Changing a nanobody against a TlpA family protein disulfide reductase

The target is a TlpA family protein disulfide reductase from Sphaerotilaceae, possibly one domain of it: MDGGRWSLAPARGRPVLLNFWASWCEPCRAEMPSLELLAERHAAAGLEVLAVNFRETDAAIRRFLGVMPVSLPILRDADGGAAKAFGVRMFPTTVAIGRDGRVAWSAVGEADWTGALTRPWIAALLAG

The starting binder is a nanobody, with residues in both chains simply counted from 1: EVQLVESGGGLVQAGGSLRLSCVASGITIGDSALAWYRQPPGNERDWVATIHGSLIAYADSVKGRFTVSRDNAKNTLYLQMNSLEPEDTATYYCWDSENDIWGQGTLVTVSS

Structure prediction before any mutation:
């Protein structure tokens, strides 16, 4: 995984959630289960949920996964370039990218991604 | 009874600023999931921003220009709108998602 080479091609036509996280971030860890359920719930609709790790080594990430397994694809933002490109300054931050490849919305802070508050945001993302 | 009352709308020139207020009664907004929506003339109501605890989310079209906040002592939700554009012209509503209650709306008109 190379954070500087990662790109979202609009031609893919799939909505994407980028969840920026770090192992030392308790709210990031707290919301992971609901993100996993969201990804499973909407996989058939094409939703892609990617866990973007902020500047941690492979060894640190593997150590964390040994304690708390995460089923989402994990991308490494080893130099922080992806976080900078999306204006991410706090964790967790979730950035929603529509099927057209454009950012649709962003959320800073822990959320219940299976709850009623986020449901309209997800529905809008999937429709567009 | 639960009520939300918006105020602060008006006519402003492009590039200007307004602060909208939404005063709540019958609930304590400090624990509530609250949002701002807007309805441009002739269009459907669009989500603008949400605040719930530490969670803050913005539609991309307003990020960096609008700031949602609240004052628990005054039981009031705010939307600070900066760098206003004619496209921001709309009736703005506050919404309490837990009780499914909307305010009456406050009109913002941004002239060129």
């Amino acid at each position: 995984m190379d954070g500087g080479r990662w790109s979202l091609a609009p031609a893919r036509g799939r909505p994407v959630l980028l969840n920026f996280w770090a192992s030392w971030c308790e709210p990031c860890r707290a919301e992971m289960p609901s993100l996993e359920l969201l990804a499973e719930r909407h996989a058939a609709a094409g939703l892609e949920v990617l866990a973007v790790n902020f500047r941690e080594t492979d060894a640190a990430i593997r150590r964390f996964l040994g304690v708390m397994p995460v089923s989402l694809p994990i991308l490494r933002d080893a130099d922080g370039g992806a976080a900078k490109a999306f204006g991410v300054r706090m964790f967790p931050t979730t950035v929603a990218i529509g099927r057209d490849g454009r950012v649709a919305w962003s959320a800073v802070g822990e959320a219940d991604w299976t709850g009623a508050l986020t449901r309209p945001w997800i529905a809008a993302l999937l429709a567009g | 009874e639960v009520q939300l009352v918006e105020s602060g709308g008006g006519l402003v020139q492009a590039g200007g600023s307004l602060r909208l207020s939404c005063v709540a009664s019958g609930i304590t907004i400090g624990d509530s999931a609250l949002a701002w929506y807007r309805q441009p003339p002739g269009n459907e109501r669009d989500w603008v921003a949400t605040i719930h605890g530490s969670l803050i989310a913005y539609a991309d079209s307003v990020k960096g220009r609008f700031t949602v906040s609240r004052d628990n002592a005054k039981n009031t939700l705010y939307l600070q709108m900066n760098s206003l554009e004619p496209e921001d012209t709309a009736t703005y509503y506050c919404w309490d998602s837990e009780n499914d209650i909307w305010g009456q709306g406050t009109l913002v008109t941004v002239s060129s």

The structures and the outcomes below are all computed, not measured: each effect comes from comparing how a structure prediction model rates the interface of one design against another.

Relative to the starting nanobody, which is the first current lead, is the I29→V variant a tighter or a looser binder of the target?

Result: Tighter, by prediction, so V29 is carried forward. Position 29 sits in CDR1, the binder's first loop. I29 has no steady contact with the target, and neither does V29. The change trims a nonpolar side chain slightly and keeps its character. Since nothing at the interface visibly changes, the contacts don't explain the gain; an indirect effect through the loop is possible, but that is a guess.

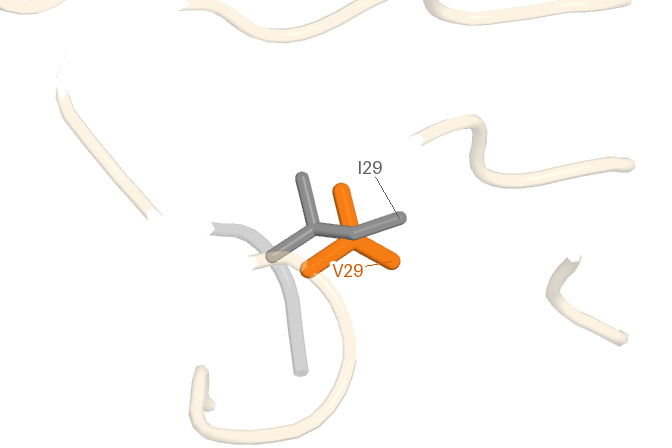
Close-up of I29→V, old side chain in gray and new one in orange; no target residue (these would be blue) is close enough to be drawn. Here and below, any dashes link polar atoms that lie close in one sampled model; the text counts only contacts that most of the models share.

How would binding to the target shift if the binder took on A57→P?

Result: It would probably weaken, and by a large margin, so A57 stays. This residue is in CDR2, the second loop, where its small side chain lies against A107 and W121 of the target. With P57 the model no longer settles on a reliable way for the two proteins to dock, so there are no new contacts to read. A likely reason is that proline's ring stiffens the backbone, in a stretch where the neighbors I56 and Y58 both hydrogen-bond to the target through their own backbones.

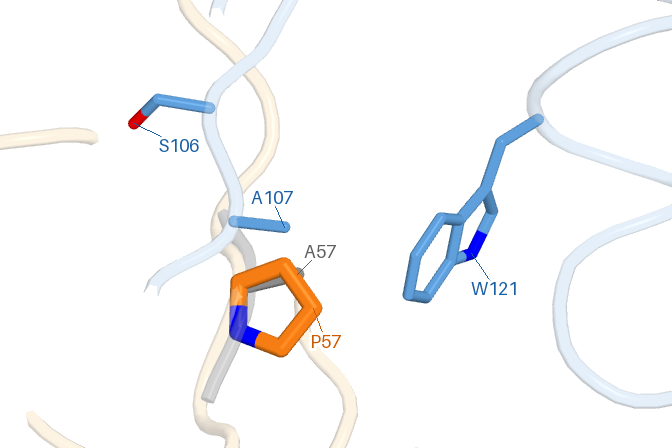
Close-up of A57→P, laid onto the earlier design's pose, with target residues S106, A107 and W121.

Gain, loss or no change from L55→M?

Result: Loss, and a large one in the prediction; the current lead keeps L55. This CDR2 leucine rests against the target's A111. With M55 in its place, the predicted docking is no longer trustworthy. Methionine is nonpolar too, so greasiness alone can't be what matters here. Perhaps its longer, more flexible chain fits less well than the compact leucine, though the contacts can't confirm that.

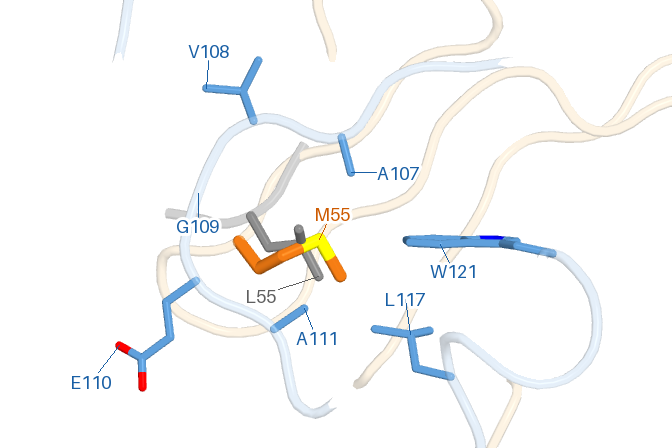
Close-up of L55→M with target residues A107, V108, G109, E110, A111, L117 and W121.

Relative to the current lead, is the G30→S variant a tighter or a looser binder of the target?

Result: Neither; predicted affinity roughly matches the lead, and the change is not kept. G30 is in CDR1, next to the V29 already adopted, and has no steady contact with the target. S30 has none either. Serine adds a small polar group, but apparently not where the target can feel it, which fits the flat outcome.

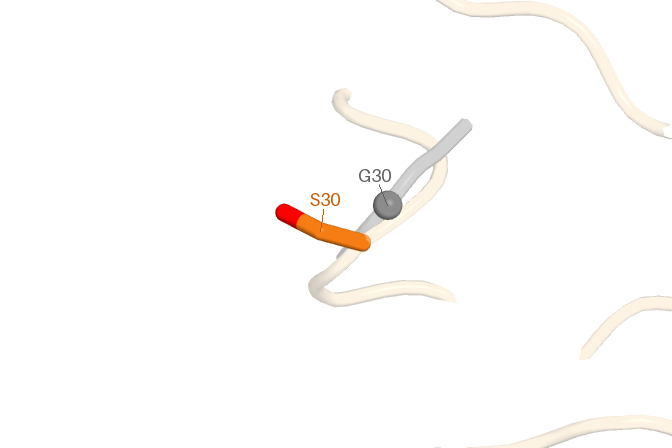
Close-up of G30→S; no target residue is close enough to be drawn.

How would binding shift if the binder took on S97→H?

Result: It would probably not shift by much, and S97 stays in the lead for now. Position 97 is in CDR3, the third loop. S97 has only marginal contact with the target's L117, while H97 lies against both A116 and L117. Elsewhere, the binder's L55 picks up W121 and its K63 comes up against S106. So the modelled interface gains contacts without gaining predicted strength. More touching is not automatically better binding, and the contacts don't say what offsets the additions.

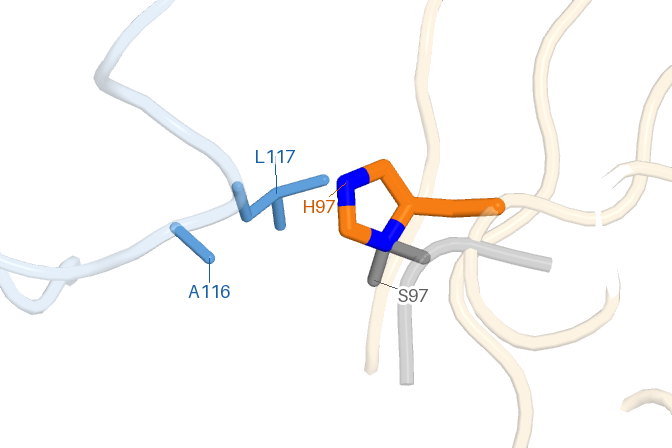
Close-up of S97→H with target residues A116 and L117.

Gain, loss or no change from L55→M/A57→P/A59→L?

Result: Loss, again large by prediction, and none of the three is kept. All sit in CDR2. In the lead, L55 touches A111, A57 touches A107 and W121, and A59 only grazes A104 and W105. In the variant, no dependable docking remains for any of them. L55→M and A57→P were each predicted to be very damaging alone, so the combined result is no surprise. It also means that A59→L, which puts a much bulkier side chain at position 59, can't be judged from this variant.

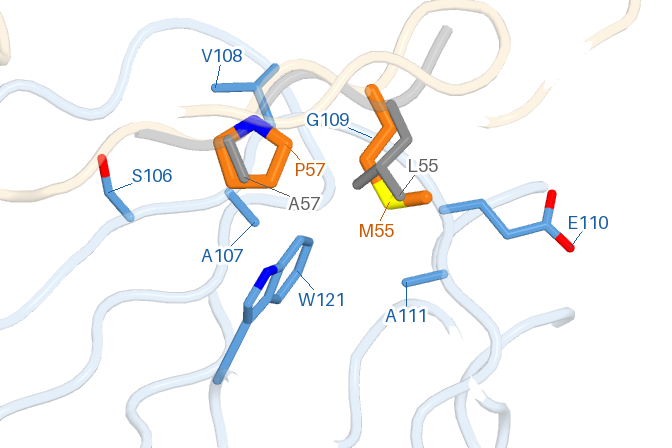
Close-up of L55→M and A57→P, laid onto the earlier design's pose, with target residues S106, A107, V108, G109, E110, A111 and W121.

Relative to the current lead, is the L55→K variant a tighter or a looser binder?

Result: Looser, with a large predicted drop, so L55 stays once more. The leucine's contact is with A111, a small nonpolar residue of the target. With K55 the model finds no docking it can stand behind. Lysine is long and carries a positive charge, which is probably a poor replacement for a compact nonpolar side chain beside an alanine.

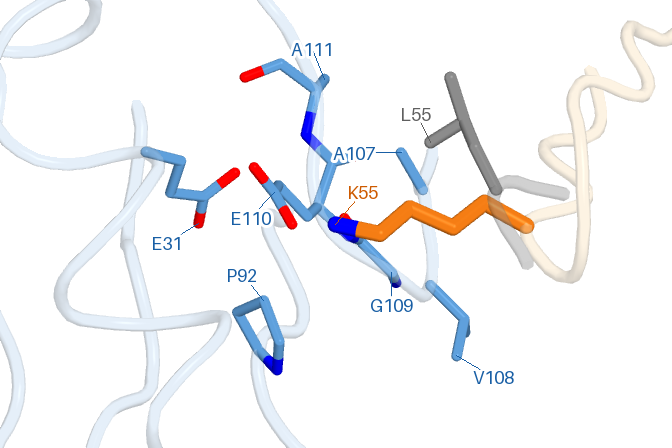
Close-up of L55→K, laid onto the earlier design's pose, with target residues E31, P92, A107, V108, G109, E110 and A111.

How would binding shift if the binder took on G53→K/I56→L/Y58→K?

Result: It would probably strengthen, and all three changes join the current lead. They sit in CDR2. Position 53 has no steady contact before or after. Position 56 keeps its backbone-to-backbone hydrogen bond with V108, and position 58 keeps its own with S106, so both bonds survive a change of side chain. Nearby, the binder's K63 gives up its hydrogen bond to S106 and makes one to the backbone of F86 instead. The two new lysines add positive charge, but neither shows a new contact that would account for the gain. The three changes came together, so none can be credited separately.

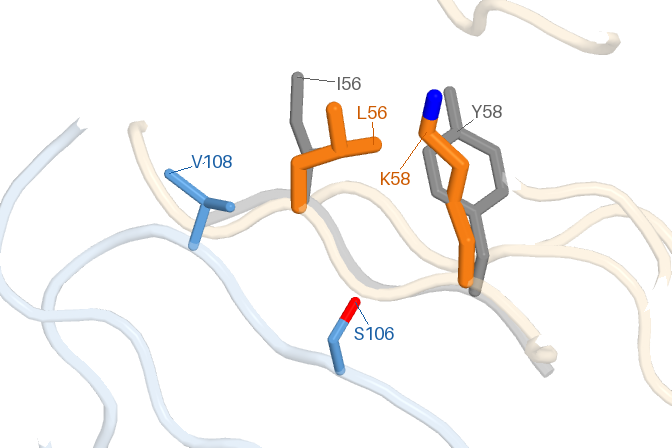
Close-up of I56→L and Y58→K with target residues S106 and V108.

Gain, loss or no change from H52→E/K58→Y/S97→Y?

Result: Loss, a large one by prediction; the lead keeps H52, K58 and S97. In the lead, H52 of CDR2 lies against L117, K58 holds S106 through its backbone, and S97 has slight contact with L117. The variant gives no docking firm enough to compare. One plausible contributor is E52, which would bring a negative charge to a spot facing a nonpolar leucine. Still, K58→Y also removes a positive charge and S97→Y adds a large ring, and this variant can't separate the three.

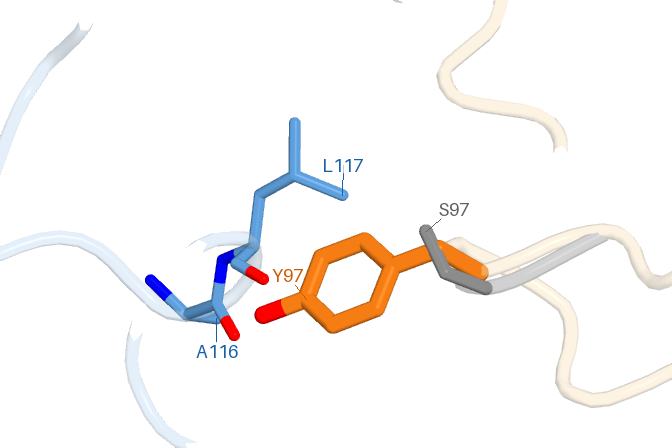
Close-up of S97→Y, laid onto the earlier design's pose, with target residues A116 and L117.

Relative to the current lead, is the T50→R/H52→F/L56→F variant a tighter or a looser binder?

Result: Looser, by a large predicted margin, and nothing is carried forward. T50 touches L117 and W121, H52 touches L117, and L56 bonds to V108 backbone to backbone. In the variant, none of these positions has a contact that can be relied on. All three replacements are bigger than the residues they replace or, for H52→F, less polar. Crowding is a reasonable suspicion, especially for T50→R, but which change does the harm remains open.

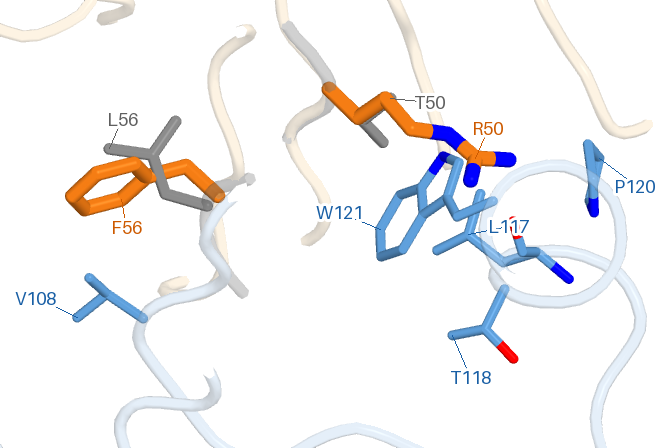
Close-up of T50→R and L56→F, laid onto the earlier design's pose, with target residues V108, L117, T118, P120 and W121.

How would binding shift if the binder took on L55→P?

Result: It would probably weaken, and heavily, so L55 holds its place. In the current lead this leucine touches W121 as well as A111. With P55 the docking becomes unreliable. Proline is nonpolar, like methionine, but it is smaller than leucine and rigid, so it probably can't fill the same space. Methionine, lysine and proline have now each been tried alone here, and all are predicted to be far worse.

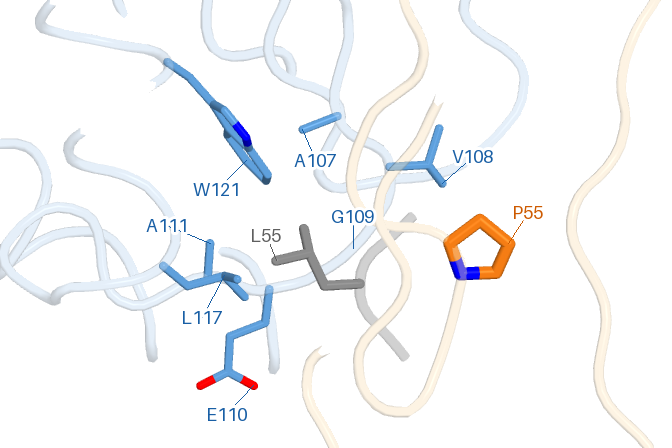
Close-up of L55→P, laid onto the earlier design's pose, with target residues A107, V108, G109, E110, A111, L117 and W121.

Gain, loss or no change from S97→H, now tried on a lead that carries K53, L56 and K58?

Result: Gain, by prediction, and H97 joins the lead. S97 only brushes L117, while H97 rests properly against it. The same change made little difference in the earlier lead, so its value seems to depend on the surroundings. The larger, aromatic side chain offers L117 more surface than serine does, which may help, though the contacts don't show why it pays off only now.

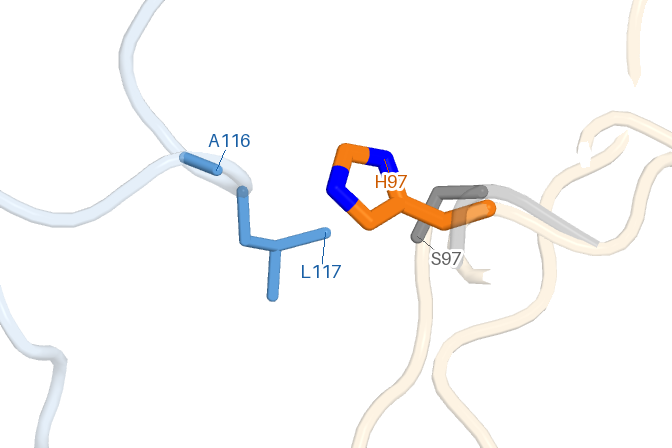
Close-up of S97→H with target residues A116 and L117.

Relative to the current lead, is the H52→E/K58→Y variant a tighter or a looser binder?

Result: Looser, with a large predicted drop, so H52 and K58 stay. This time the docking holds. E52 still touches L117, Y58 still makes its backbone bond to S106, and K63 even gains a hydrogen bond and side contact with S106. The contact list therefore looks no poorer, yet the prediction falls sharply. A likely reason is charge: the pair adds a negative charge beside a nonpolar leucine and removes a positive one. How the harm divides between the two is unknown.

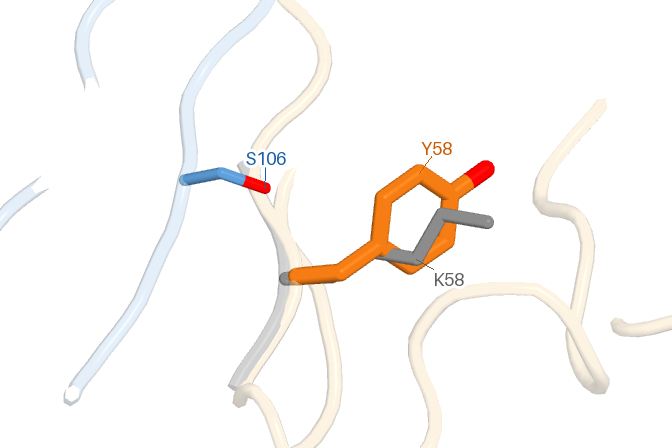
Close-up of K58→Y with target residue S106.

How would binding shift if the binder took on H97→M?

Result: It would probably weaken, plainly though not drastically, and H97 is kept. Both side chains lie against L117, so touching that leucine is not enough by itself. Methionine is nonpolar and flexible, whereas histidine is a polar aromatic ring; that ring may be what suits this spot.

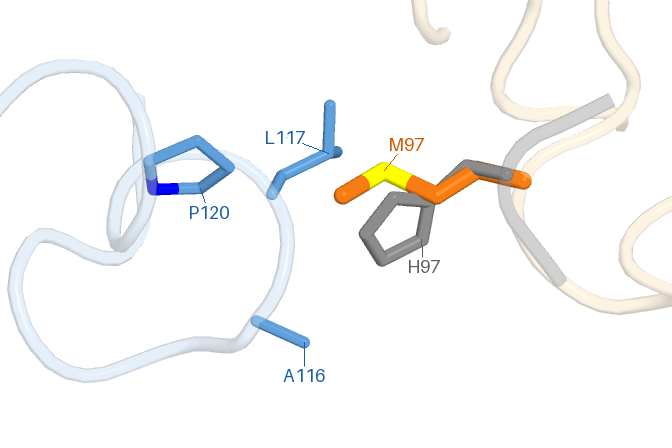
Close-up of H97→M with target residues A116, L117 and P120.

Gain, loss or no change from A57→S?

Result: Loss, and a large one in the prediction, so A57 stays. Serine is nearly the same size as alanine, and S57 keeps the same neighbors, A107 and W121. What differs is a polar hydroxyl group, which is probably unwelcome between nonpolar side chains.

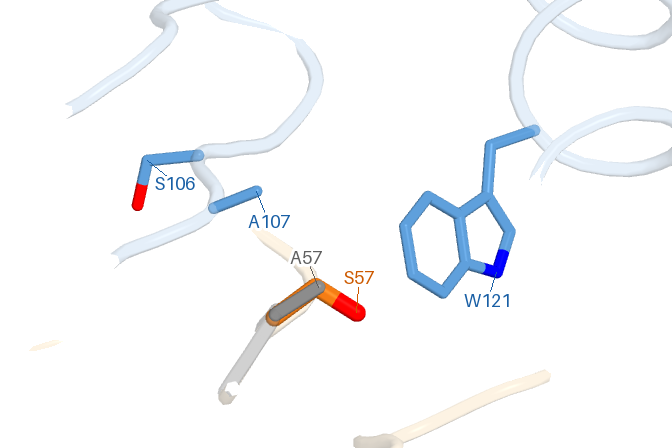
Close-up of A57→S with target residues S106, A107 and W121.

Relative to the current lead, is the L56→V/A59→V variant a tighter or a looser binder?

Result: Tighter, by prediction, and both changes are carried forward. V56 keeps the backbone bond to V108, and V59, like A59, only grazes A104 and W105. One side chain gets a little smaller and the other a little larger, both staying nonpolar. The contacts are unchanged, so they don't explain the gain, and the two changes can't be told apart.

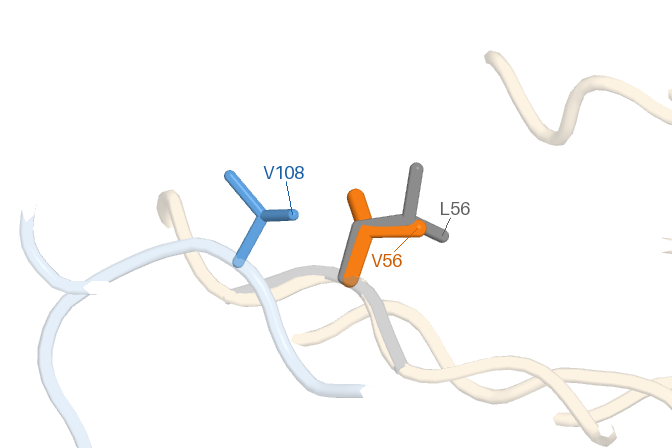
Close-up of L56→V with target residue V108.

That last variant is the overall best, predicted to bind far better than the starting nanobody, with a confidently modelled interface. It carries I29→V, G53→K, I56→V, Y58→K, A59→V and S97→H: EVQLVESGGGLVQAGGSLRLSCVASGITVGDSALAWYRQPPGNERDWVATIHKSLVAKVDSVKGRFTVSRDNAKNTLYLQMNSLEPEDTATYYCWDHENDIWGQGTLVTVSS

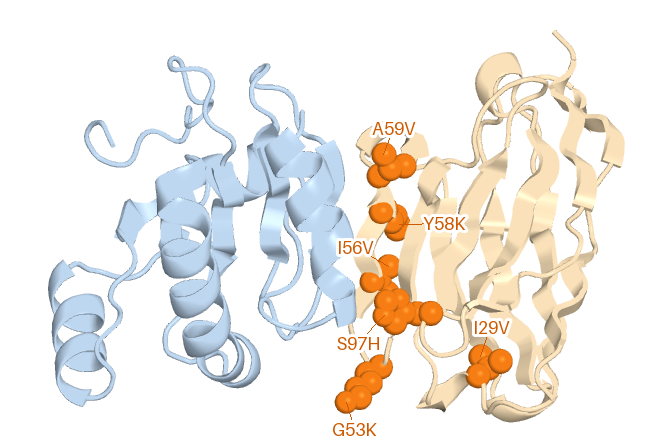
The whole final complex, target in pale blue and binder in pale orange, with the side chains that differ from the start as orange spheres.

What does this target want from a binder, then? The predictions favor a nonpolar CDR2 surface against the target's A107, A111, L117 and W121. Position 55 should stay leucine, since every replacement tried alone is predicted to be far worse. Position 57 should stay alanine: small, with neither proline's stiffness nor serine's polarity.

Positions 56, 58 and 60 of the binder hold V108, S106 and A104 through their backbones. At 56, the aliphatic side chains isoleucine, leucine and valine all keep the bond, while phenylalanine appears only in a failed combination. At 58, lysine is favored over tyrosine, but always alongside other changes. K63 adds a side-chain bond to the backbone of F86, and W47 contributes contact with W105 and W121; neither was varied.

Facing L117, the predictions favor histidine at 97 over serine or methionine, at least once the CDR2 changes are in place. Keeping T50 and H52 is the cautious choice, since glutamate or phenylalanine at 52 and arginine at 50 appear only in variants predicted to be far worse, never alone. Valine at 59 is acceptable in the best design, while leucine there remains untested by itself.

What to avoid is proline or a long side chain at 55, any added polarity at 57, and, more tentatively, a negative charge at 52. And a preserved contact is no guarantee: several variants keep theirs and are still predicted to bind worse.